The target was the MPN domain-containing protein: MAVKIKKDIQDKIIKHAQEEAPIEACGYLASQDGVIVRHYEMKNIDQSLEHFSFDPKDQFFVVRDARAQGLEISAVYHSHPASPARPSAEDIRLAYDPSLSYVIVSLAGGRRDVKSFRIVRSNAAAEEMEIVD

The starting nanobody was: QWQLVESGGGLVQAGGSLRLSCTASGFIFSDFLMGWYRQTAGNEREWVAFINLYGTTTYADSVKGRFTISRDNAKNTVYLQMNSLKPEDTAVYYCATLPKYGPSYISWGQGTPVTVSS

In silico complex, binder last:
């Protein structure tokens, strides 16, 4: 199954990654009727080039806000400012929610590469991404 | 089975201290964020403190400088050191866990009551 995402949302997470570089950008993506229609930009409290953490206060807020708008959190995203759009070993190990898409925005080599992964029991599989308008 | 068991609550006079503990089992403790919430009767649970898997801590404004969260991954235990306690800190304190990427897996303990008398 392809991950469906609005073009403006994909553009916004790329912009967020560019603005935060060289620190990893992170956030959530929310869906309506199976299409990602909202992004939530979130602070990386690690302030790291190589990993991120959410502030748990912000995580709870985003879940509440999405629910209030009739949206479902369907993906987590983060950026790799200098490495490919592939999940790290740590990303795979810490992916305890198999229902999420794990979206990675890579800026390596001046590119804007956006990839999605499904991670189940420490096995990562690439997902096709489909831009919708 | 994921289990979180809080302990250390009780009755204490204002200005006193308590140390709460929460022991976890059934999951890989070191992979998870740990936190404390509190609840008074008729109110929603209020966030108190979190510690992430890298050791970074965050606190509610009402407890900054008085409470310290810490974890001991070898003992699968998270602590809340509560100093300079006030009657306003009276609540049932709950331990909580959250995976790094959230938001789907929040587990809670049974709670440990804290009463701060004036």
């Amino acid at each position: 199954m392809a991950v469906k995402i609005k073009k403006d949302i994909q553009d916004k997470i790329i912009k967020h990654a560019q603005e935060e570089a060289p620190i990893e950008a992170c956030g959530y993506l929310a869906s309506q009727d199976g299409v990602i229609v909202r992004h939530y930009e979130m602070k990386n409290i690690d302030q790291s080039l190589e990993h991120f953490s959410f502030d748990p206060k912000d995580q709870f807020f985003v879940v509440r806000d999405a629910r209030a708008q009739g949206l479902e959190i369907s993906a987590v995203y983060h950026s790799h400012p200098a490495s490919p759009a592939r999940p790290s070993a740590e990303d795979i190990r810490l992916a305890y929610d198999p229902s999420l898409s794990y979206v990675i925005v890579s800026l390596a080599g001046g590119r804007r590469d956006v990839k999605s992964f499904r991670i189940v029991r420490s096995n990562a599989a690439a997902e096709e991404m489909e831009i919708v308008d | 089975q994921w289990q979180l068991v809080e302990s250390g609550g009780g009755l204490v006079q204002a200005g006193g201290s308590l140390r709460l503990s929460c022991t976890a089992s059934g999951f890989i403790f070191s992979d998870f964020l740990m936190g404390w919430y509190r609840q008074t009767a008729g109110n929603e649970r209020e966030w108190v403190a979190f510690i992430n898997l890298y050791g970074t801590t965050t606190y509610a404004d009402s407890v900054k400088g008085r409470f310290t969260i810490s974890r001991d991954n070898a003992k699968n235990t998270v602590y809340l050191q509560m100093n300079s306690l006030k009657p306003e800190d009276t609540a049932v304190y709950y331990c909580a866990t959250l995976p790094k990427y959230g938001p789907s897996y929040i587990s809670w303990g049974q709670g440990t009551p804290v009463t701060v008398s004036s």

Every structure here was computed, and each effect on binding was judged from a predicted interface rather than measured.

The first mutant combined Leu53Phe and Ile106Trp. The binder's Leu53 had rested on target Leu94, and its Ile106 on target Phe60. Predicted binding was reduced, so the starting design remained the incumbent, the best so far. The new Phe53 only grazed target Ser53 and Trp106 found no lasting partner, suggesting that the rings fitted less well than the smaller aliphatic side chains.

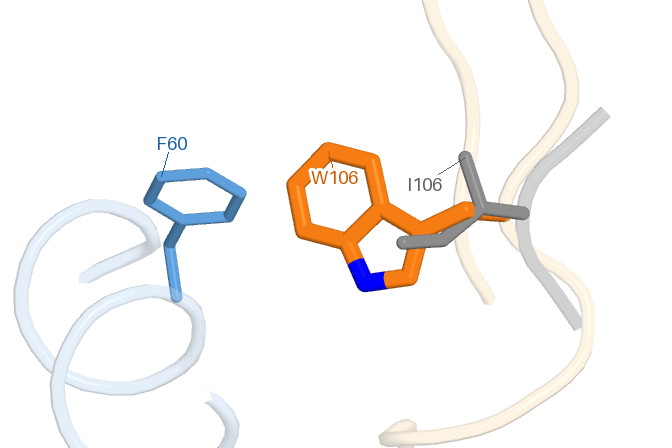
Ile106Trp is shown beside target Phe60, with the old side chain gray, the new one orange and target residues blue. Throughout, dashed lines are the polar contacts of just the one model drawn; the discussion ignores those that don't recur across predictions.

Asp31Tyr and Phe32Tyr changed two CDR1 residues that lay against target Tyr96. Asp31 also hydrogen-bonded to it, touched target Leu94 and formed a salt bridge with target Arg93. The result was a predicted loss. Both tyrosines still touched the target, but the aspartate's salt bridge and hydrogen bond were gone, which may explain the cost.

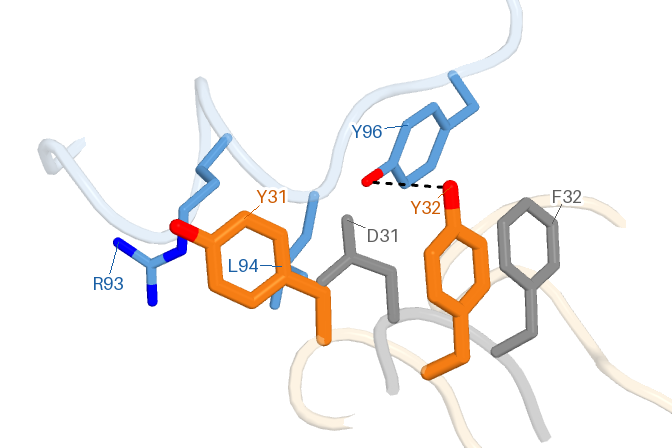
Asp31Tyr and Phe32Tyr are shown with target Arg93, Leu94 and Tyr96.

Asp31Leu replaced the same aspartate, while Lys100Phe replaced a CDR3 lysine that contacted target Phe52 and paired with target Glu90. This was predicted to weaken binding. Leu31 hardly reached the target, and Phe100 settled against target Ser53 and Leu94. Nonpolar contact probably could not repay the lost salt bridges.

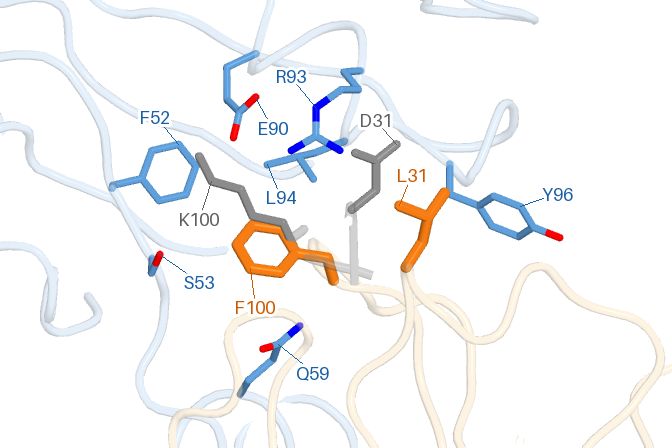
Lys100Phe and Asp31Leu appear with target Phe52, Glu90, Arg93 and Leu94.

Asp31Trp again removed the partner of target Arg93, alongside Leu98Asn at a residue that only brushed target Gln59. A large predicted loss followed. The binder could not be placed reliably, so no contacts were available to explain it.

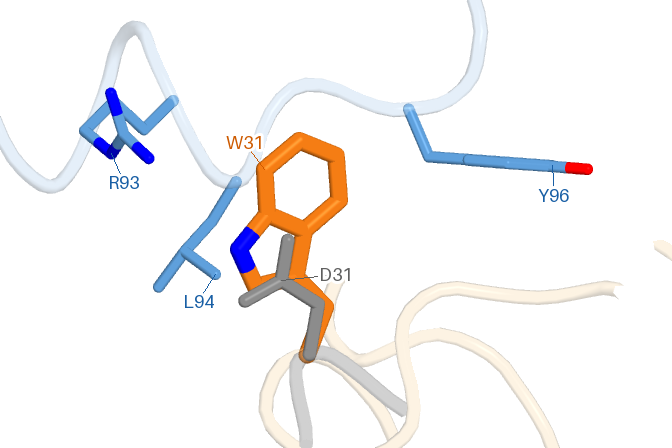
Asp31Trp is drawn with target Arg93, Leu94 and Tyr96.

Phe32Trp, Phe50Asn and Tyr54Leu came together. Phe32 had touched target Tyr96, Phe50 target Pro56 and Phe60, and Tyr54 target Asp46, His51 and Glu90, hydrogen-bonding to the glutamate. Predicted binding was sharply reduced, and no dependable complex emerged. Stripping aromatic rings from CDR2 may have contributed, though no change was isolated.

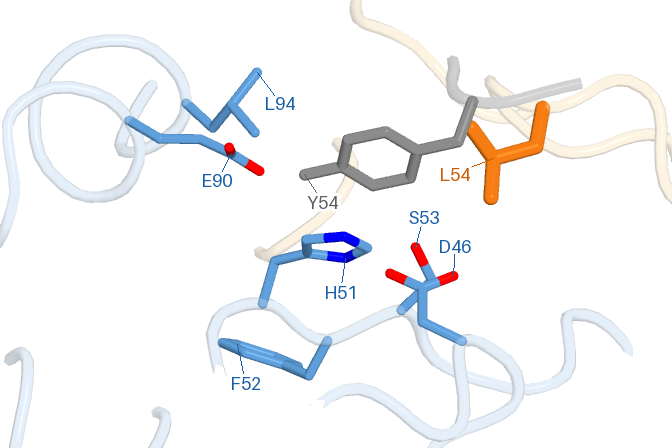
Tyr54Leu is shown near target Asp46, His51 and Glu90.

Phe32Met replaced the ring on target Tyr96, and Thr56Arg lengthened a residue that skimmed target Ile45 and Asp46. The mutant was predicted to bind more weakly. Met32 kept its partner, and Arg56 gained hydrogen bonds to the target backbone and a salt bridge with target Asp46, although binder Leu33 left target Pro56. These contacts did not readily explain the loss.

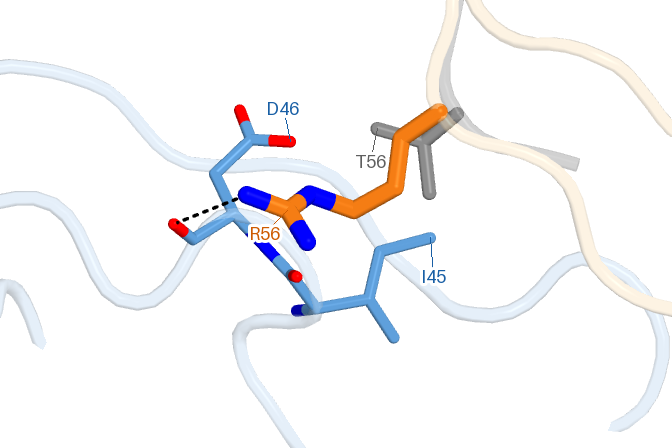
Thr56Arg appears beside target Ile45 and Asp46.

Phe32Met, beside target Tyr96, was next paired with Tyr101Arg. The binder's Tyr101 had occupied a pocket of target Phe52, Val76, Leu94, Ala95 and Tyr102, hydrogen-bonding to target Asp91. The predicted loss was large, with no trustworthy placement. Since the previous mutant also carried Met32 and suffered less, a charge in this mostly nonpolar pocket was the likelier cause.

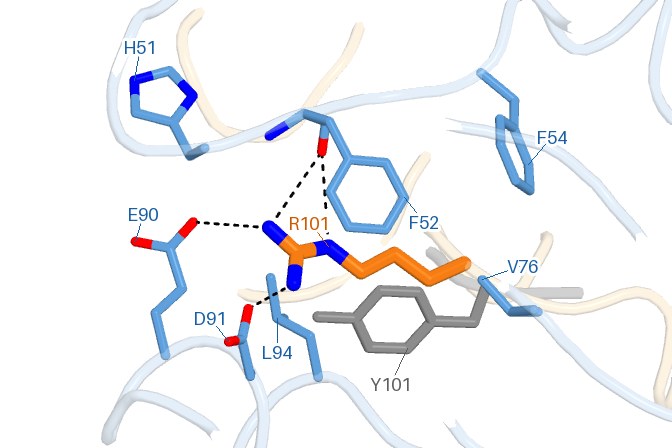
Tyr101Arg is drawn among target Phe52, Val76, Asp91 and Leu94.

Leu33Asn changed a residue resting on target Pro56, and Ser104Arg one that hydrogen-bonded to target Asp97. Predicted binding was improved, and this mutant became the incumbent. Asn33 made no steady contact, whereas Arg104 formed a salt bridge with target Asp97 and hydrogen bonds to target Ser99 and the Ile73 backbone. Arginine's reach and charge plausibly suited this patch, though neither change was tested alone.

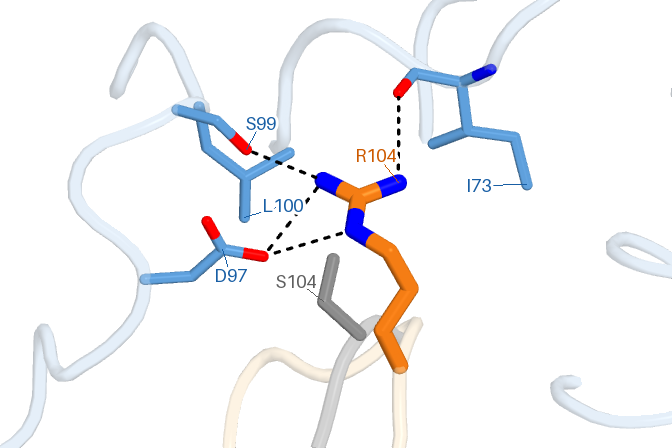
Ser104Arg is shown with target Ile73, Asp97 and Ser99.

Phe50Met altered a contact with target Pro56, while Tyr101Trp enlarged the ring in the pocket around target Val76 and Asp91. Predicted binding was essentially unchanged, and neither change was kept. Met50 still touched the proline. Trp101 reached target His78 and traded the hydrogen bond with target Asp91 for one to the target's Leu94 backbone, apparently an even exchange.

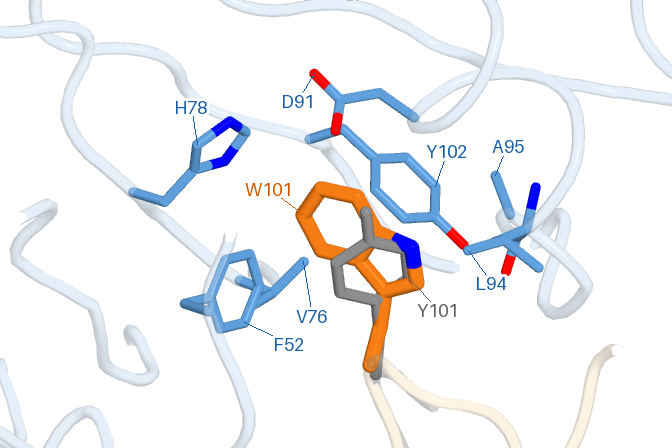
Tyr101Trp appears among target Phe52, His78, Asp91 and Leu94.

Thr58Tyr and Pro103Arg followed. Thr58 had touched target Pro56, and Pro103 had lain against target Tyr28, Ile73 and Leu100. The pair gave a predicted gain and was carried forward. Tyr58 rested on target Ile45, hydrogen-bonding to its backbone and to target Asp46, while Arg103 formed salt bridges with target Glu72 and Asp97. Either set of polar contacts could have helped.

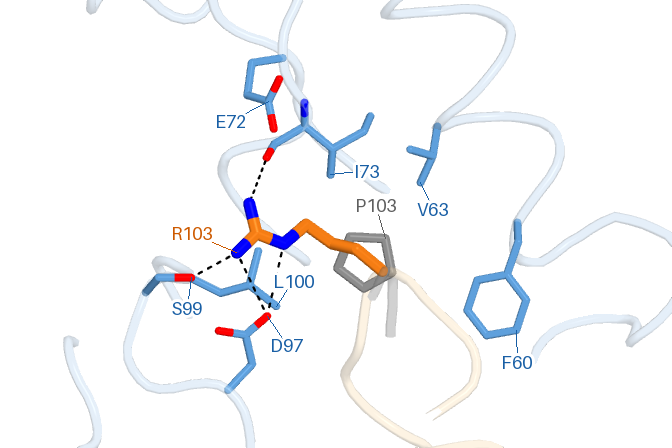
Pro103Arg is drawn with target Glu72, Ile73, Asp97 and Ser99.

The next mutant joined Phe50Met, Lys100Gly and Tyr101Trp. In the incumbent, Phe50 touched target Ile45, Ser53 and Pro56, Lys100 paired with target Glu90, and Tyr101 sat in the pocket. The combination was predicted to strengthen binding and became the incumbent. The binder shifted, with Met50 still on target Pro56 and the Gly100 backbone hydrogen-bonding to target Tyr28. Trp101 additionally reached target Tyr77 and Ile104. Because the other two changes had been neutral earlier, glycine may have let the larger ring seat more fully, although positions 58 and 103 had also changed since then.

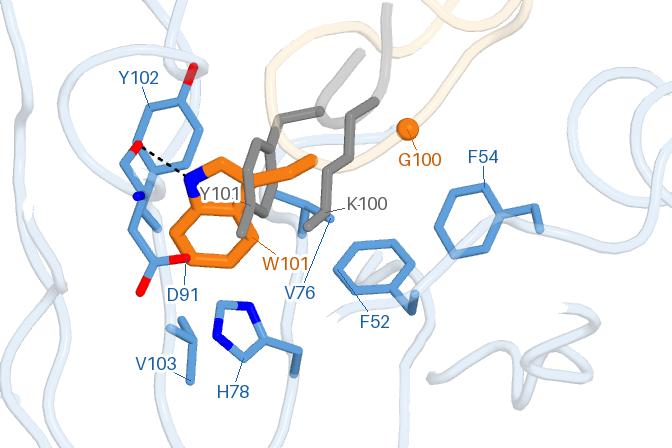
Tyr101Trp and Lys100Gly are shown with target Phe52, Val76, His78 and Asp91.

Asn52His, Gly100Asp and Gly102Trp each changed a hydrogen-bonding residue. Asn52 had engaged target Asp46, and the glycine backbones target Tyr28 and Asp97, respectively. Predicted binding fell steeply, leaving the binder's position uncertain. Side chains flanking Trp101 might have crowded the loop, but no contacts could confirm this.

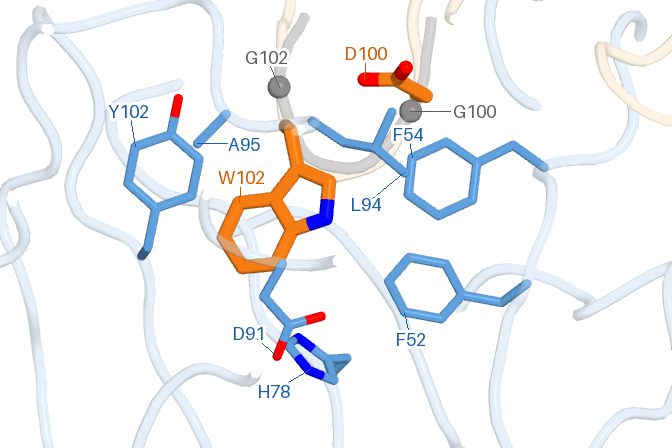
Gly102Trp and Gly100Asp appear with target Phe52, Asp91 and Leu94.

Gly100Lys and Gly102Ser replaced the same backbone partners of target Tyr28 and Asp97. This brought a large predicted loss. Lys100 lay against target Phe52 and Phe54, and Ser102 hydrogen-bonded to target Asp97, but binder Trp101 lost target Tyr77 and its bond to the target's Asp91 backbone. One or both glycines probably helped position the tryptophan.

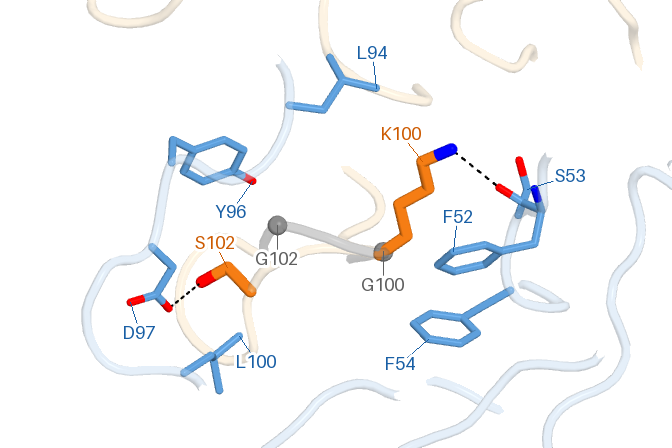
Gly100Lys and Gly102Ser are drawn with target Phe52, Phe54 and Asp97.

Tyr58Asn removed the ring beside target Ile45 and Asp46, and Trp101Tyr returned tyrosine to the pocket. Binding was predicted to be much weaker. Asn58 still touched the isoleucine but lost the hydrogen bond to the aspartate, while Tyr101 fell short of target Tyr77 and Ile104. Tyrosine had served beside Lys100, so the shifted binder may have depended more on tryptophan, though the change at 58 could also account for the loss.

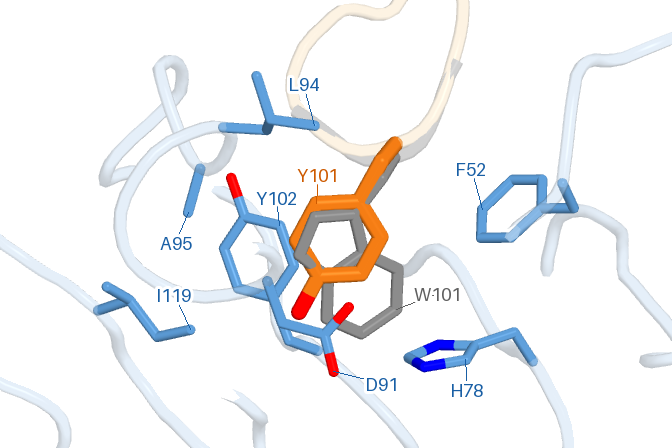
Trp101Tyr is shown among target Phe52, His78, Asp91 and Tyr102.

Met50Val, Gly100Leu and Trp101Thr changed the residues touching target Pro56, target Tyr28 and the pocket, respectively. Predicted binding was greatly reduced, and no reliable arrangement was found. Threonine was probably too small for the pocket, and leucine may have hindered the loop.

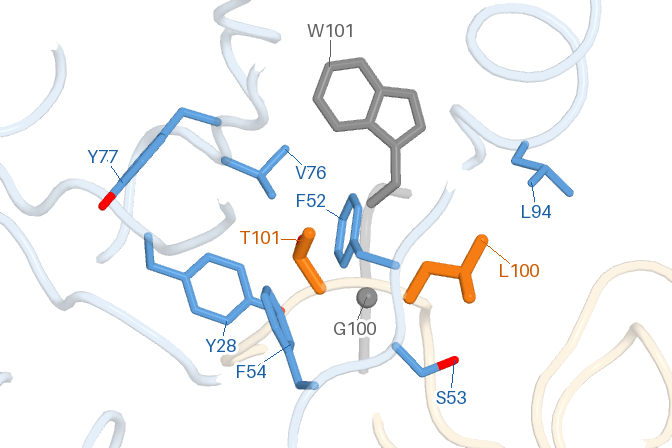
Trp101Thr and Gly100Leu are laid onto the earlier design's pose, with target Tyr28, Phe52, Val76 and Tyr77.

The best design overall carried Leu33Asn, Phe50Met, Thr58Tyr, Lys100Gly, Tyr101Trp, Pro103Arg and Ser104Arg, and showed a large predicted gain over the start. Its sequence was: QWQLVESGGGLVQAGGSLRLSCTASGFIFSDFNMGWYRQTAGNEREWVAMINLYGTTYYADSVKGRFTISRDNAKNTVYLQMNSLKPEDTAVYYCATLPGWGRRYISWGQGTPVTVSS

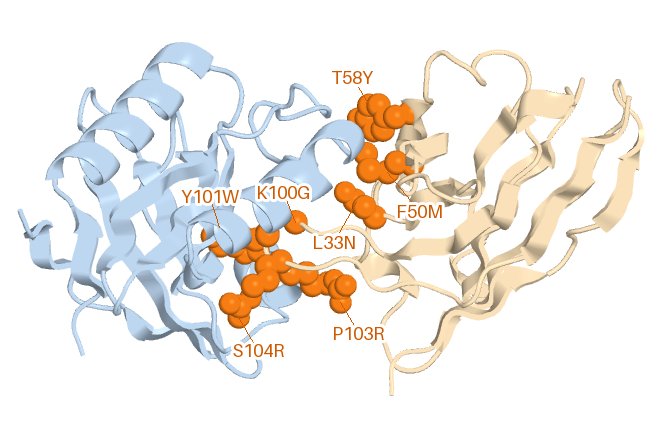
The final complex is shown with the target pale blue, the binder pale orange and side chains that differ from the start as orange spheres.

Against this target, the predictions favored a large aromatic residue at binder position 101, filling the pocket of target Phe52, Val76, His78, Leu94 and Tyr102. Tryptophan flanked by glycines at 100 and 102 did best. They also favored designs with arginines at 103 and 104 near target Asp97, although only Arg104 kept its salt bridge in the final complex, and with tyrosine at 58 against target Ile45 and Asp46. Binder position 50 accepted phenylalanine or methionine over target Pro56.

Around this core, the favored designs kept Asp31 paired with target Arg93, Phe32 on target Tyr96, Tyr54 bonded to target Glu90, and the aliphatic Leu53 and Ile106 on target Leu94 and Phe60. Since changes always came in groups, the cautions were inferences too: the predictions argued against losing the charge at 31, placing bulky rings at 53 and 106, adding side chains on both sides of Trp101, or putting a small or charged residue into the pocket.